Engineer: The target is a DUF6883 domain-containing protein from Cytophagia, possibly just one domain of it: MSLLPFGEKAIVSLEKLTEYVLSETHEEGKNKARVFRNLLEITKEDACKLKEMIQTAVLVNEAKEGKIDRFGKRYSVDFEVKSPTNEVVTIRTGWIVRNDSPYPNFVTCFVLKN

The starting antibody Fv is: VH: QVQLVQSGAEMKKPGASVKVSCKASGYTSTTSFIHWVRQAPGQGLEWMGWINLELPLLNYAQKFQDWVTMTRDTSINTAYMELRLRSDDTAVYYCARAPLRGGRLVIEDWGQGTLVTVSS VL: DIQMTQSPSFLSASVGDRVTITCRASQGIEKYLAWYQQKPGKAPKLLIYAASNLHRGVPSRFGGSGSGTEFTLTISSLQPEDFATYYCQQSLGVPPTFGPGTKVEIK

A model of the two together, with the target as the first chain:
Amino acid sequence: MSLLPFGEKAIVSLEKLTEYVLSETHEEGKNKARVFRNLLEITKEDACKLKEMIQTAVLVNEAKEGKIDRFGKRYSVDFEVKSPTNEVVTIRTGWIVRNDSPYPNFVTCFVLKN
Amino acid sequence: QVQLVQSGAEMKKPGASVKVSCKASGYTSTTSFIHWVRQAPGQGLEWMGWINLELPLLNYAQKFQDWVTMTRDTSINTAYMELRLRSDDTAVYYCARAPLRGGRLVIEDWGQGTLVTVSS
Amino acid sequence: DIQMTQSPSFLSASVGDRVTITCRASQGIEKYLAWYQQKPGKAPKLLIYAASNLHRGVPSRFGGSGSGTEFTLTISSLQPEDFATYYCQQSLGVPPTFGPGTKVEIK
């Protein structure tokens, strides 16, 4: 078991949350953004809250190592969220620790289907 | 100084549910996690799960995920643990606070404990 | 899950003795280990976090060491109020897991 390296300094771009993860008009991300709204009632207006959830969650949840490529080493961190209907929903986050920096950068996140 | 005050002892029959409350005071941060840990008579500590009081984050221990429900009321800084009881669930149930910083998942403050006795 | 073991399960010692309790993890946990003291009828109390850092208000006779898979709690001069059960806990990640405890009895 391991945690995200330097997770307390994880970099999460608010723009990536508003313009990709939670964008219901983004060509590649729109379907995943709709799931955030439908299951969790999380939309663009909640981007700051989602950022806080992600930053908190990576500090206490296991990170699974992914591939190493020319950009760096990748990780995923899954965490559980209580929905407005009191159901447990899992969010997967993707991270990269670049070759020239110790700090993980947020890549994406999405709700895992059941 | 953080204080955790739990609801009083309960006596229940198998098949009933118990809902233990844990009121936290003296903190204001979203970095605090409330853990639930139980201790059967004469035995060690068993982690049941955690819930964050500010964010909708939680984990259930796998053993308890079908039997426990953890909720919160953020307006009164109170966490709740509800458990569907079986005959072997007699224990003292603790809530406990772990701040985010300093050694991740380190429990710094404990409630006084709530004895739940399950008898036929 | 990371399994935690402790030794001894029970010990009896005199006031003034040096006492050492060992905790082992089933896999590497770096320095993410906490020690708790629990007296009969009371909630556990944090003594040490991150293997060696003394929590506020804990007497300096308590110390911790170790990393990886093997850790120790030391009481340099046992006092009568140190009668208690001591638990280790890995604080690396979810689920946090506890050792089975070491009961210390004062002669």
């Amino acid at each position: 078991m391991s945690l995200l390296p330097f997770g307390e300094k994880a970099i999460v771009s608010l723009e990536k949350l508003t313009e990709y993860v939670l964008s219901e008009t983004h060509e590649e991300g729109k379907n995943k953004a709709r799931v955030f709204r439908n299951l969790l009632e999380i939309t663009k207006e909640d981007a700051c809250k989602l950022k806080e959830m992600i930053q908190t969650a990576v500090l206490v949840n296991e990170a699974k190592e992914g591939k190493i490529d020319r950009f760096g080493k990748r990780y995923s961190v899954d965490f559980e969220v209580k929905s407005p209907t009191n159901e447990v929903v899992t969010i997967r986050t993707g991270w990269i620790v670049r070759n020239d920096s110790p700090y993980p950068n947020f890549v994406t996140c999405f709700v895992l289907k059941n | 100084q953080v204080q955790l005050v739990q609801s009083g002892a309960e006596m229940k029959k198998p098949g009933a549910s118990v809902k233990v409350s844990c009121k936290a005071s003296g903190y204001t941060s979203t970095t605090s996690f409330i853990h639930w840990v139980r201790q059967a008579p004469g035995q060690g500590l068993e982690w049941m799960g955690w819930i964050n009081l500010e964010l909708p984050l939680l984990n259930y221990a796998q053993k308890f995920q079908d039997w426990v429900t953890m909720t919160r009321d953020t307006s009164i800084n109170t966490a709740y643990m509800e458990l569907r009881l079986r005959s072997d669930d007699t224990a003292v149930y603790y809530c406990a606070r772990a701040p985010l910083r300093g050694g991740r998942l380190v429990i710094e403050d404990w409630g006084q404990g709530t004895l739940v006795t399950v008898s036929s | 899950d990371i399994q935690m073991t402790q030794s001894p399960s029970f010990l009896s010692a005199s006031v003034g003795d040096r006492v050492t309790i060992t905790c082992r993890a089933s896999q590497g946990i770096e320095k993410y280990l906490a020690w708790y003291q629990q007296k009969p009828g009371k909630a556990p109390k944090l003594l040490i976090y991150a293997a060696s850092n003394l929590h506020r208000g804990v007497p300096s006779r308590f110390g911790g060491s170790g990393s990886g898979t093997e850790f120790t709690l030391t009481i340099s001069s046992l006092q009568p109020e140190d009668f208690a059960t001591y638990y280790c806990q890995q604080s690396l990640g979810v689920p946090p897991t506890f050792g089975p405890g070491t009961k210390v009895e004062i002669k």

Where does it sit?

Analyst: On the target helix spanning Lys49 to Val60, the strand from Phe79 to Lys82, and the N-terminal loop. Heavy CDR-H2 bridges helix and strand, while CDR-H1 and CDR-H3 meet the helix. All structures, and all verdicts on binding, come from computation rather than measurement. Numbering is sequential along each chain. Antibody residues are marked heavy or light; unmarked ones are the target's.

Engineer: What does heavy Thr31Lys + light Glu30Thr do, in CDR-H1 and CDR-L1?

Analyst: It is predicted to be beneficial. Neither original residue holds a steady contact, and afterwards heavy Lys31 only grazes Thr56. Elsewhere, light Gln27 and light Val94 gain hydrogen bonds to the Met1 and Val60 backbones, so the benefit may be indirect. This becomes the best design so far, against which the next variant is judged.

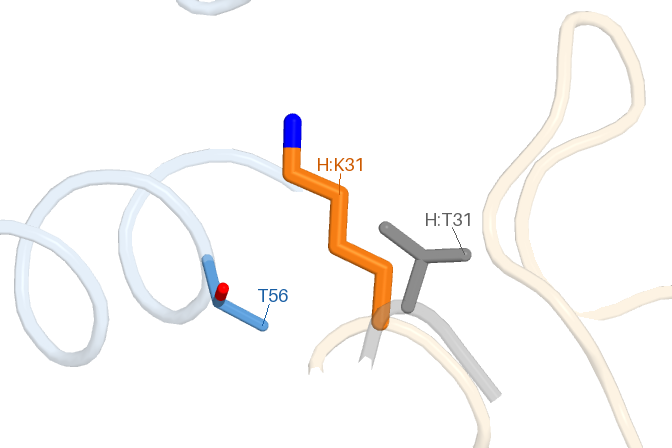
Heavy Thr31Lys near Thr56, with the old side chain gray, the new one orange and target residues blue. Throughout, dashed lines are the polar contacts of just the one model drawn; a bond that most other predictions lack is treated as absent in the text.

Engineer: And heavy Pro56Ser + light Val94Asn?

Analyst: The predicted effect is negative. In CDR-H2, serine keeps proline's backbone hydrogen bond with Lys82 but loses its contact with Lys49 and Met53. In CDR-L3, asparagine trades nonpolar contact with Val60 for further hydrogen bonding. Polar groups seem to compensate poorly for the lost packing.

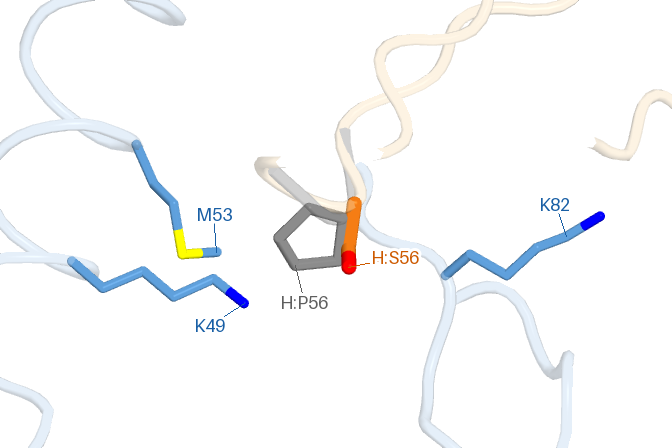
Heavy Pro56Ser with Lys49, Met53 and Lys82.

Engineer: What about heavy Glu54Lys + light Leu33Val?

Analyst: This pair is expected to help, and both replacements are kept. The contacts don't explain why: neither the CDR-H2 nor the CDR-L1 position steadily touches the target, before or after.

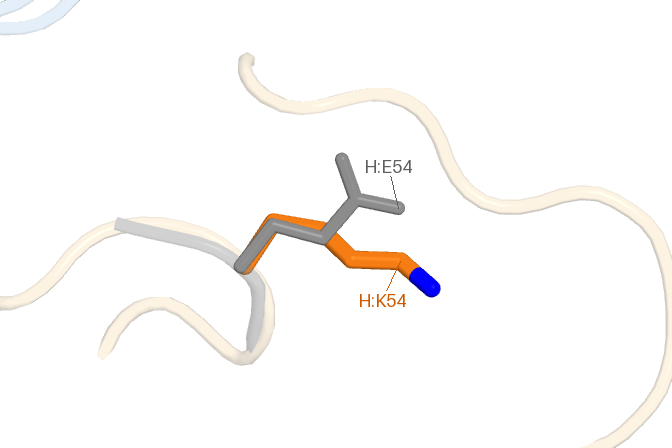
Heavy Glu54Lys, with no target residue close enough to draw.

Engineer: How does heavy Leu100Ile + light Leu92Tyr fare?

Analyst: It is predicted to be deleterious. The CDR-H3 residue shifts from Val60 to Leu59, and the CDR-L3 residue from hydrophobic Leu3 to polar Ser2. Heavy Tyr60 also loses Val88, and heavy Arg104 its hydrogen bond to the Leu59 backbone. Neither replacement can be blamed individually.

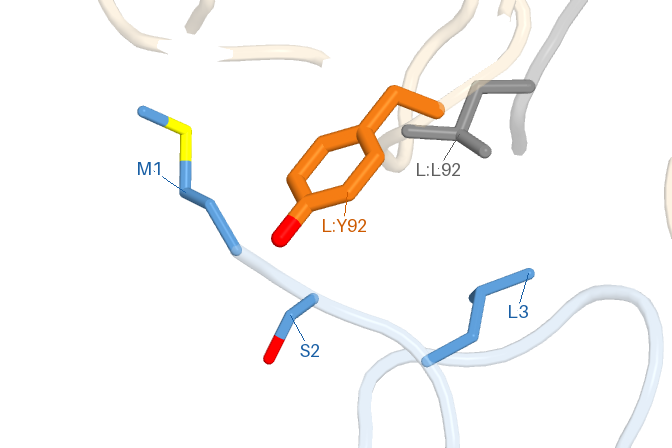
Light Leu92Tyr beside Met1, Ser2 and Leu3.

Engineer: And light Leu92Tyr + light Val94Tyr, both in CDR-L3?

Analyst: That is predicted to be advantageous. Light Tyr92 leaves Leu3 to lie against Met1 and hydrogen-bond to its backbone. Light Tyr94 also meets Met1, replacing valine's contacts at Val60 with a side-chain bond to that backbone. Aromatic rings plausibly suit methionine's flexible, nonpolar side chain. Both tyrosines join the best design so far.

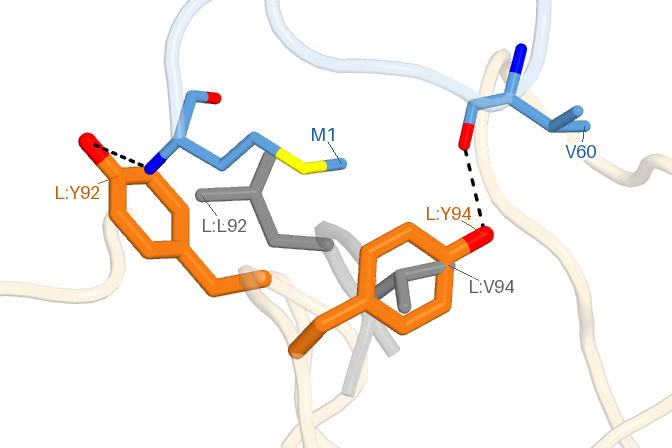
Light Val94Tyr + light Leu92Tyr with Met1 and Val60, the old binder laid onto the new pose.

Engineer: What happens with heavy Asn59Tyr + heavy Arg104Ser?

Analyst: The predicted effect is strongly negative. Heavy position 59 merely swaps a glancing contact with Glu80 for one with Asn61. In CDR-H3, however, heavy Arg104 reaches Leu3 and hydrogen-bonds to the Met1 backbone, and serine does neither. Heavy Leu105 loses Val60 too. Arginine's lost reach is a likely contributor.

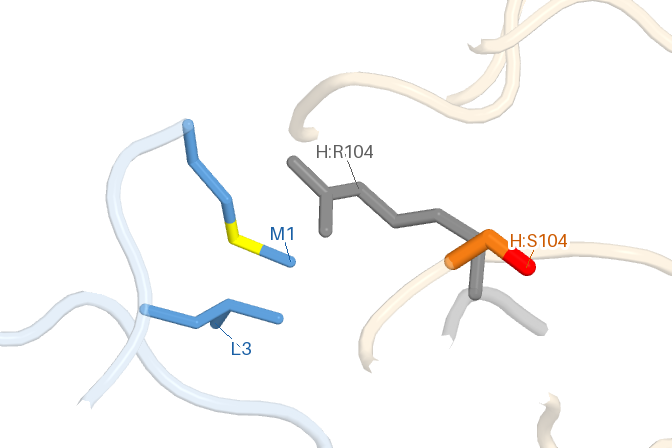
Heavy Arg104Ser with Met1 and Leu3.

Engineer: Heavy Phe33Tyr + heavy Leu100Phe?

Analyst: These are expected to hurt. In CDR-H1, tyrosine retains phenylalanine's contacts with Thr56 and Val60, while heavy Phe100 keeps Leu59 and adds Glu8. Yet heavy Leu58 loses Glu80 and Val81, and heavy Tyr60 loses Val88. Extra bulk over the helix may loosen the hold on the strands.

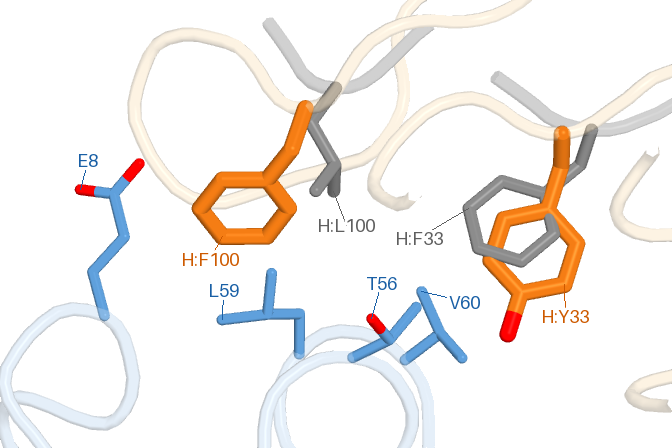
Heavy Phe33Tyr + heavy Leu100Phe with Glu8, Thr56, Leu59 and Val60.

Engineer: What of heavy Leu55Asn + heavy Leu57Pro, in CDR-H2?

Analyst: They are predicted to be severely damaging, and no reliable binding arrangement emerges. Heavy Leu55 normally covers Glu52, Met53 and Thr56, and heavy Leu57 nestles among Met53, Thr56 and Phe79. Polar asparagine and backbone-constraining proline probably undo that hydrophobic fit.

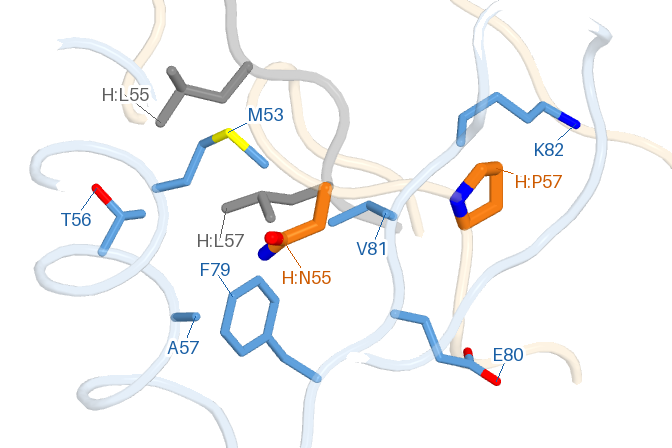
Heavy Leu57Pro + heavy Leu55Asn laid onto the earlier design's pose, near Met53, Thr56 and Phe79.

Engineer: And heavy Pro56Met + heavy Leu57Met?

Analyst: The variant is predicted to be highly deleterious. Heavy Met56 exchanges Lys49 for Ile42 and Val81, and heavy Met57 adds Ala57. But heavy Thr30 loses its hydrogen bond to Glu52, and heavy Leu58 loses Glu80 and Val81. Hydrophobicity alone seems insufficient; flexible side chains may hold the loop's shape less well.

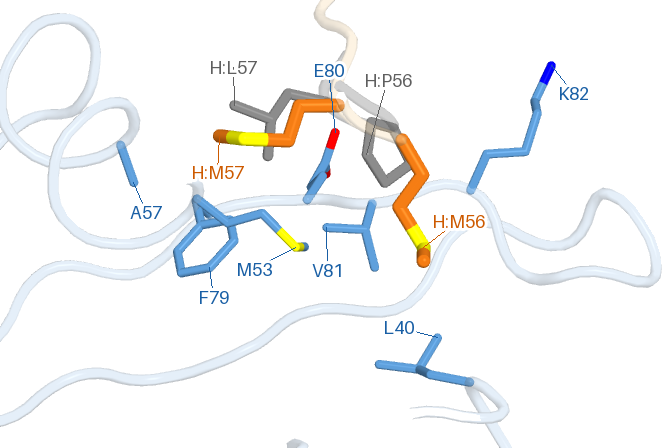
Heavy Leu57Met + heavy Pro56Met with Met53, Ala57, Phe79 and Val81.

Engineer: How about heavy Gly103Ile + heavy Arg104Trp, in CDR-H3?

Analyst: Expect these to hurt greatly, with no dependable pose predicted. Heavy Gly103 sits just within reach of Leu3 and Leu59, where isoleucine may crowd the site or strain the loop. Tryptophan also removes the arginine that bonds to the Met1 backbone.

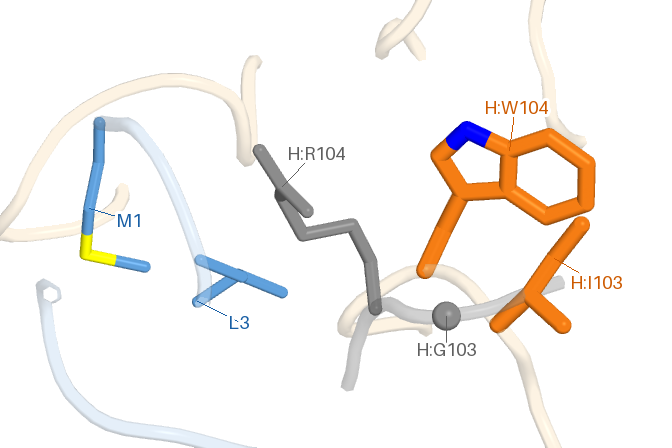
Heavy Gly103Ile + heavy Arg104Trp laid onto the earlier design's pose, near Met1 and Leu3.

Engineer: Heavy Phe33Trp + heavy Leu57Tyr?

Analyst: The predicted effect is sharply negative, and the antibody docks differently. Heavy Trp33 meets Lys49 instead of Thr56 and Val60. Heavy Tyr57 abandons Met53, Thr56 and Phe79 for Leu40 and Ile42. The larger rings may not fit the original arrangement.

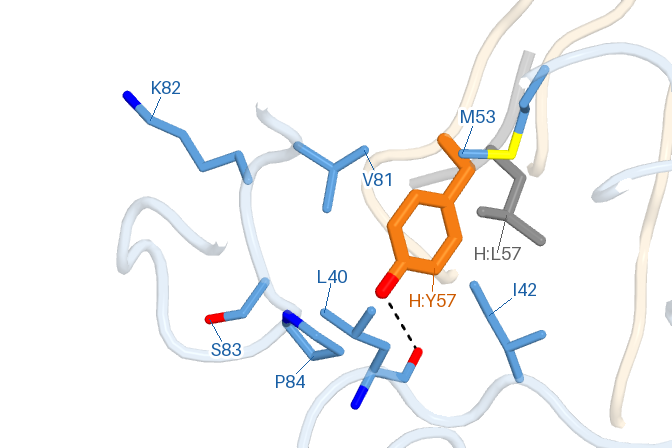
Heavy Leu57Tyr near Leu40, Ile42 and Met53, the old binder laid onto the new pose.

Engineer: What does heavy Leu100Phe + light Gly93Val give?

Analyst: It is predicted to be very damaging. Phenylalanine contacts Leu59 as leucine does. Valine presses on Met1, which glycine only brushes, but neighbouring light Tyr92 loses its packing there. The added side chain may displace a more useful one.

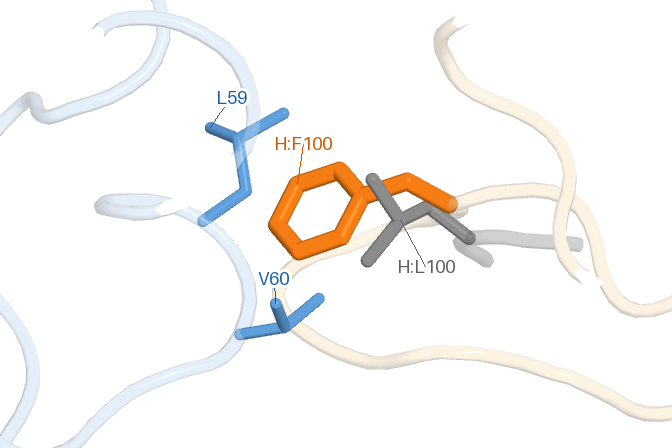
Heavy Leu100Phe with Leu59 and Val60.

Engineer: And light Tyr92Trp + light Gly93Val?

Analyst: This too is expected to hurt badly. Valine again gains Met1, while tryptophan scarcely reaches it and lacks tyrosine's hydrogen bond. Both variants with light Val93 weaken the neighbouring ring's contact, suggesting that glycine leaves it room, though neither isolates that replacement.

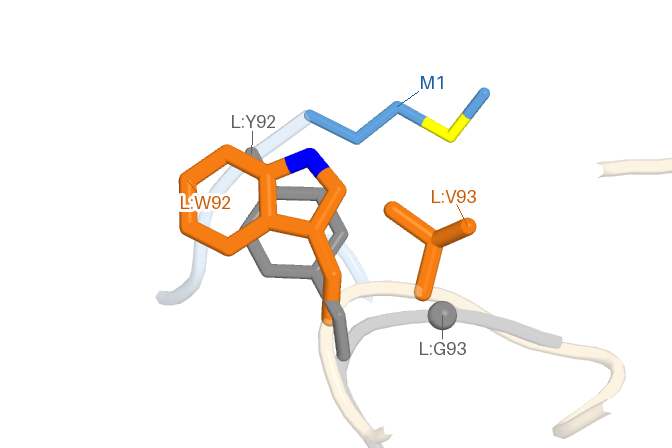
Light Tyr92Trp + light Gly93Val beside Met1.

Engineer: What about heavy Pro56Val + light Tyr94Asp?

Analyst: A strongly deleterious result is predicted, without a trustworthy pose. Valine lacks the ring that may shape CDR-H2 against Lys49, Met53 and Lys82. Aspartate would put a negative charge where tyrosine meets Met1 and the Val60 backbone. Either could contribute.

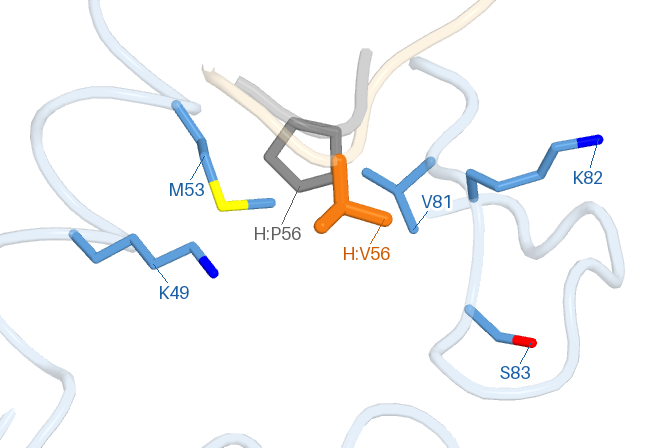
Heavy Pro56Val laid onto the earlier design's pose, near Lys49, Met53 and Lys82.

Engineer: Heavy Lys31Leu + light Tyr94Lys?

Analyst: They are predicted to be tolerated, about level with the best design so far, which stays unchanged. Heavy Lys31 rests against Leu59 in that design; leucine only skims it and Thr56. Light Lys94 just grazes Met1 and loses the Val60 bond. A new hydrogen bond from heavy Asn59 to Glu80 may compensate. The tyrosine appears dispensable in this pairing.

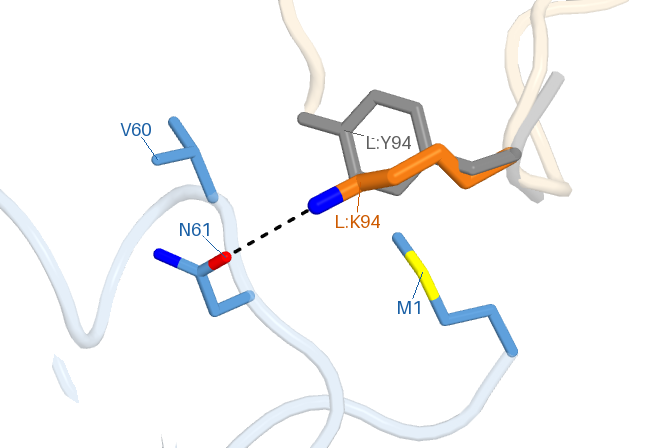
Light Tyr94Lys with Met1, Val60 and Asn61.

Engineer: And heavy Lys31Arg + heavy Asn59Asp?

Analyst: The predicted effect is heavily negative, and the complex cannot be modelled with confidence. Arginine preserves the positive charge beside Leu59, whereas aspartate introduces a negative one near Glu80. Repulsion there is plausible, but arginine is not ruled out as a cause.

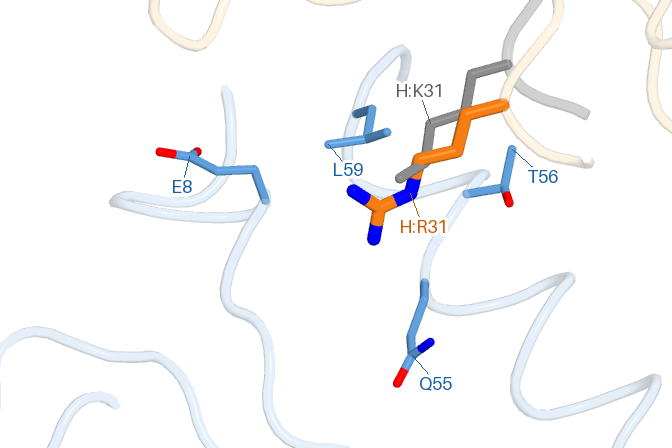
Heavy Lys31Arg near Glu8, Gln55, Thr56 and Leu59.

Engineer: What does heavy Leu57His + heavy Leu58Phe do?

Analyst: It is predicted to be markedly damaging. Histidine keeps leucine's partners, adds Ala57 and hydrogen-bonds to the Met53 backbone. Phenylalanine trades Glu80 for Val88, which heavy Tyr60 loses, and heavy Arg104 loses its Met1 bond. One hydrogen bond may not repay burying a polar ring in a hydrophobic hollow.

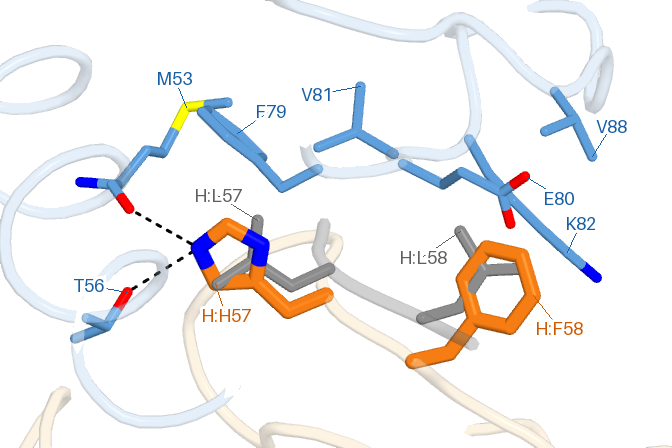
Heavy Leu57His + heavy Leu58Phe with Met53, Thr56, Phe79, Val81 and Val88.

Engineer: Which design is best overall?

Analyst: The one carrying heavy Thr31Lys + heavy Glu54Lys + light Glu30Thr + light Leu33Val + light Leu92Tyr + light Val94Tyr. It has a confidently modelled interface and is predicted to bind far better than the start: VH: QVQLVQSGAEMKKPGASVKVSCKASGYTSTKSFIHWVRQAPGQGLEWMGWINLKLPLLNYAQKFQDWVTMTRDTSINTAYMELRLRSDDTAVYYCARAPLRGGRLVIEDWGQGTLVTVSS VL: DIQMTQSPSFLSASVGDRVTITCRASQGITKYVAWYQQKPGKAPKLLIYAASNLHRGVPSRFGGSGSGTEFTLTISSLQPEDFATYYCQQSYGYPPTFGPGTKVEIK

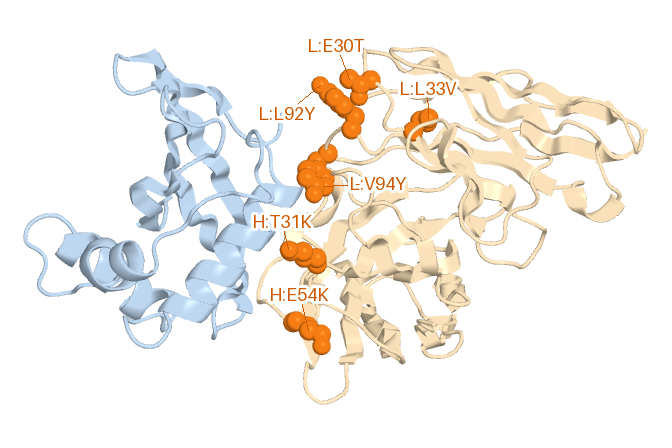
The whole final complex, target pale blue and binder pale orange, with side chains that differ from the start as orange spheres.

Engineer: So what does this target want?

Analyst: The predictions favor a compact hydrophobic CDR-H2, with heavy Leu55, Pro56 and Leu57 around Met53, Thr56 and Phe79, and heavy Leu58 along Glu80 to Lys82. They favor heavy Phe33, Trp50, Leu100 and Leu105 covering the helix from Thr56 to Val60. Hydrogen bonds border this patch, from heavy Thr30 to Glu52 and from heavy Tyr60 and the heavy Met70 backbone to Lys82. At the target's N-terminus, they favor heavy Arg104 and light Tyr92, which combine packing with bonds to the Met1 backbone. Heavy 31 and light 94 allow some variety.

Since every replacement comes paired, the warnings are provisional. The predictions argue against replacing heavy Pro56 or Leu57, enlarging heavy Phe33 or Leu100, adding side chains at heavy Gly103 or light Gly93, and placing aspartate at heavy 59 or light 94.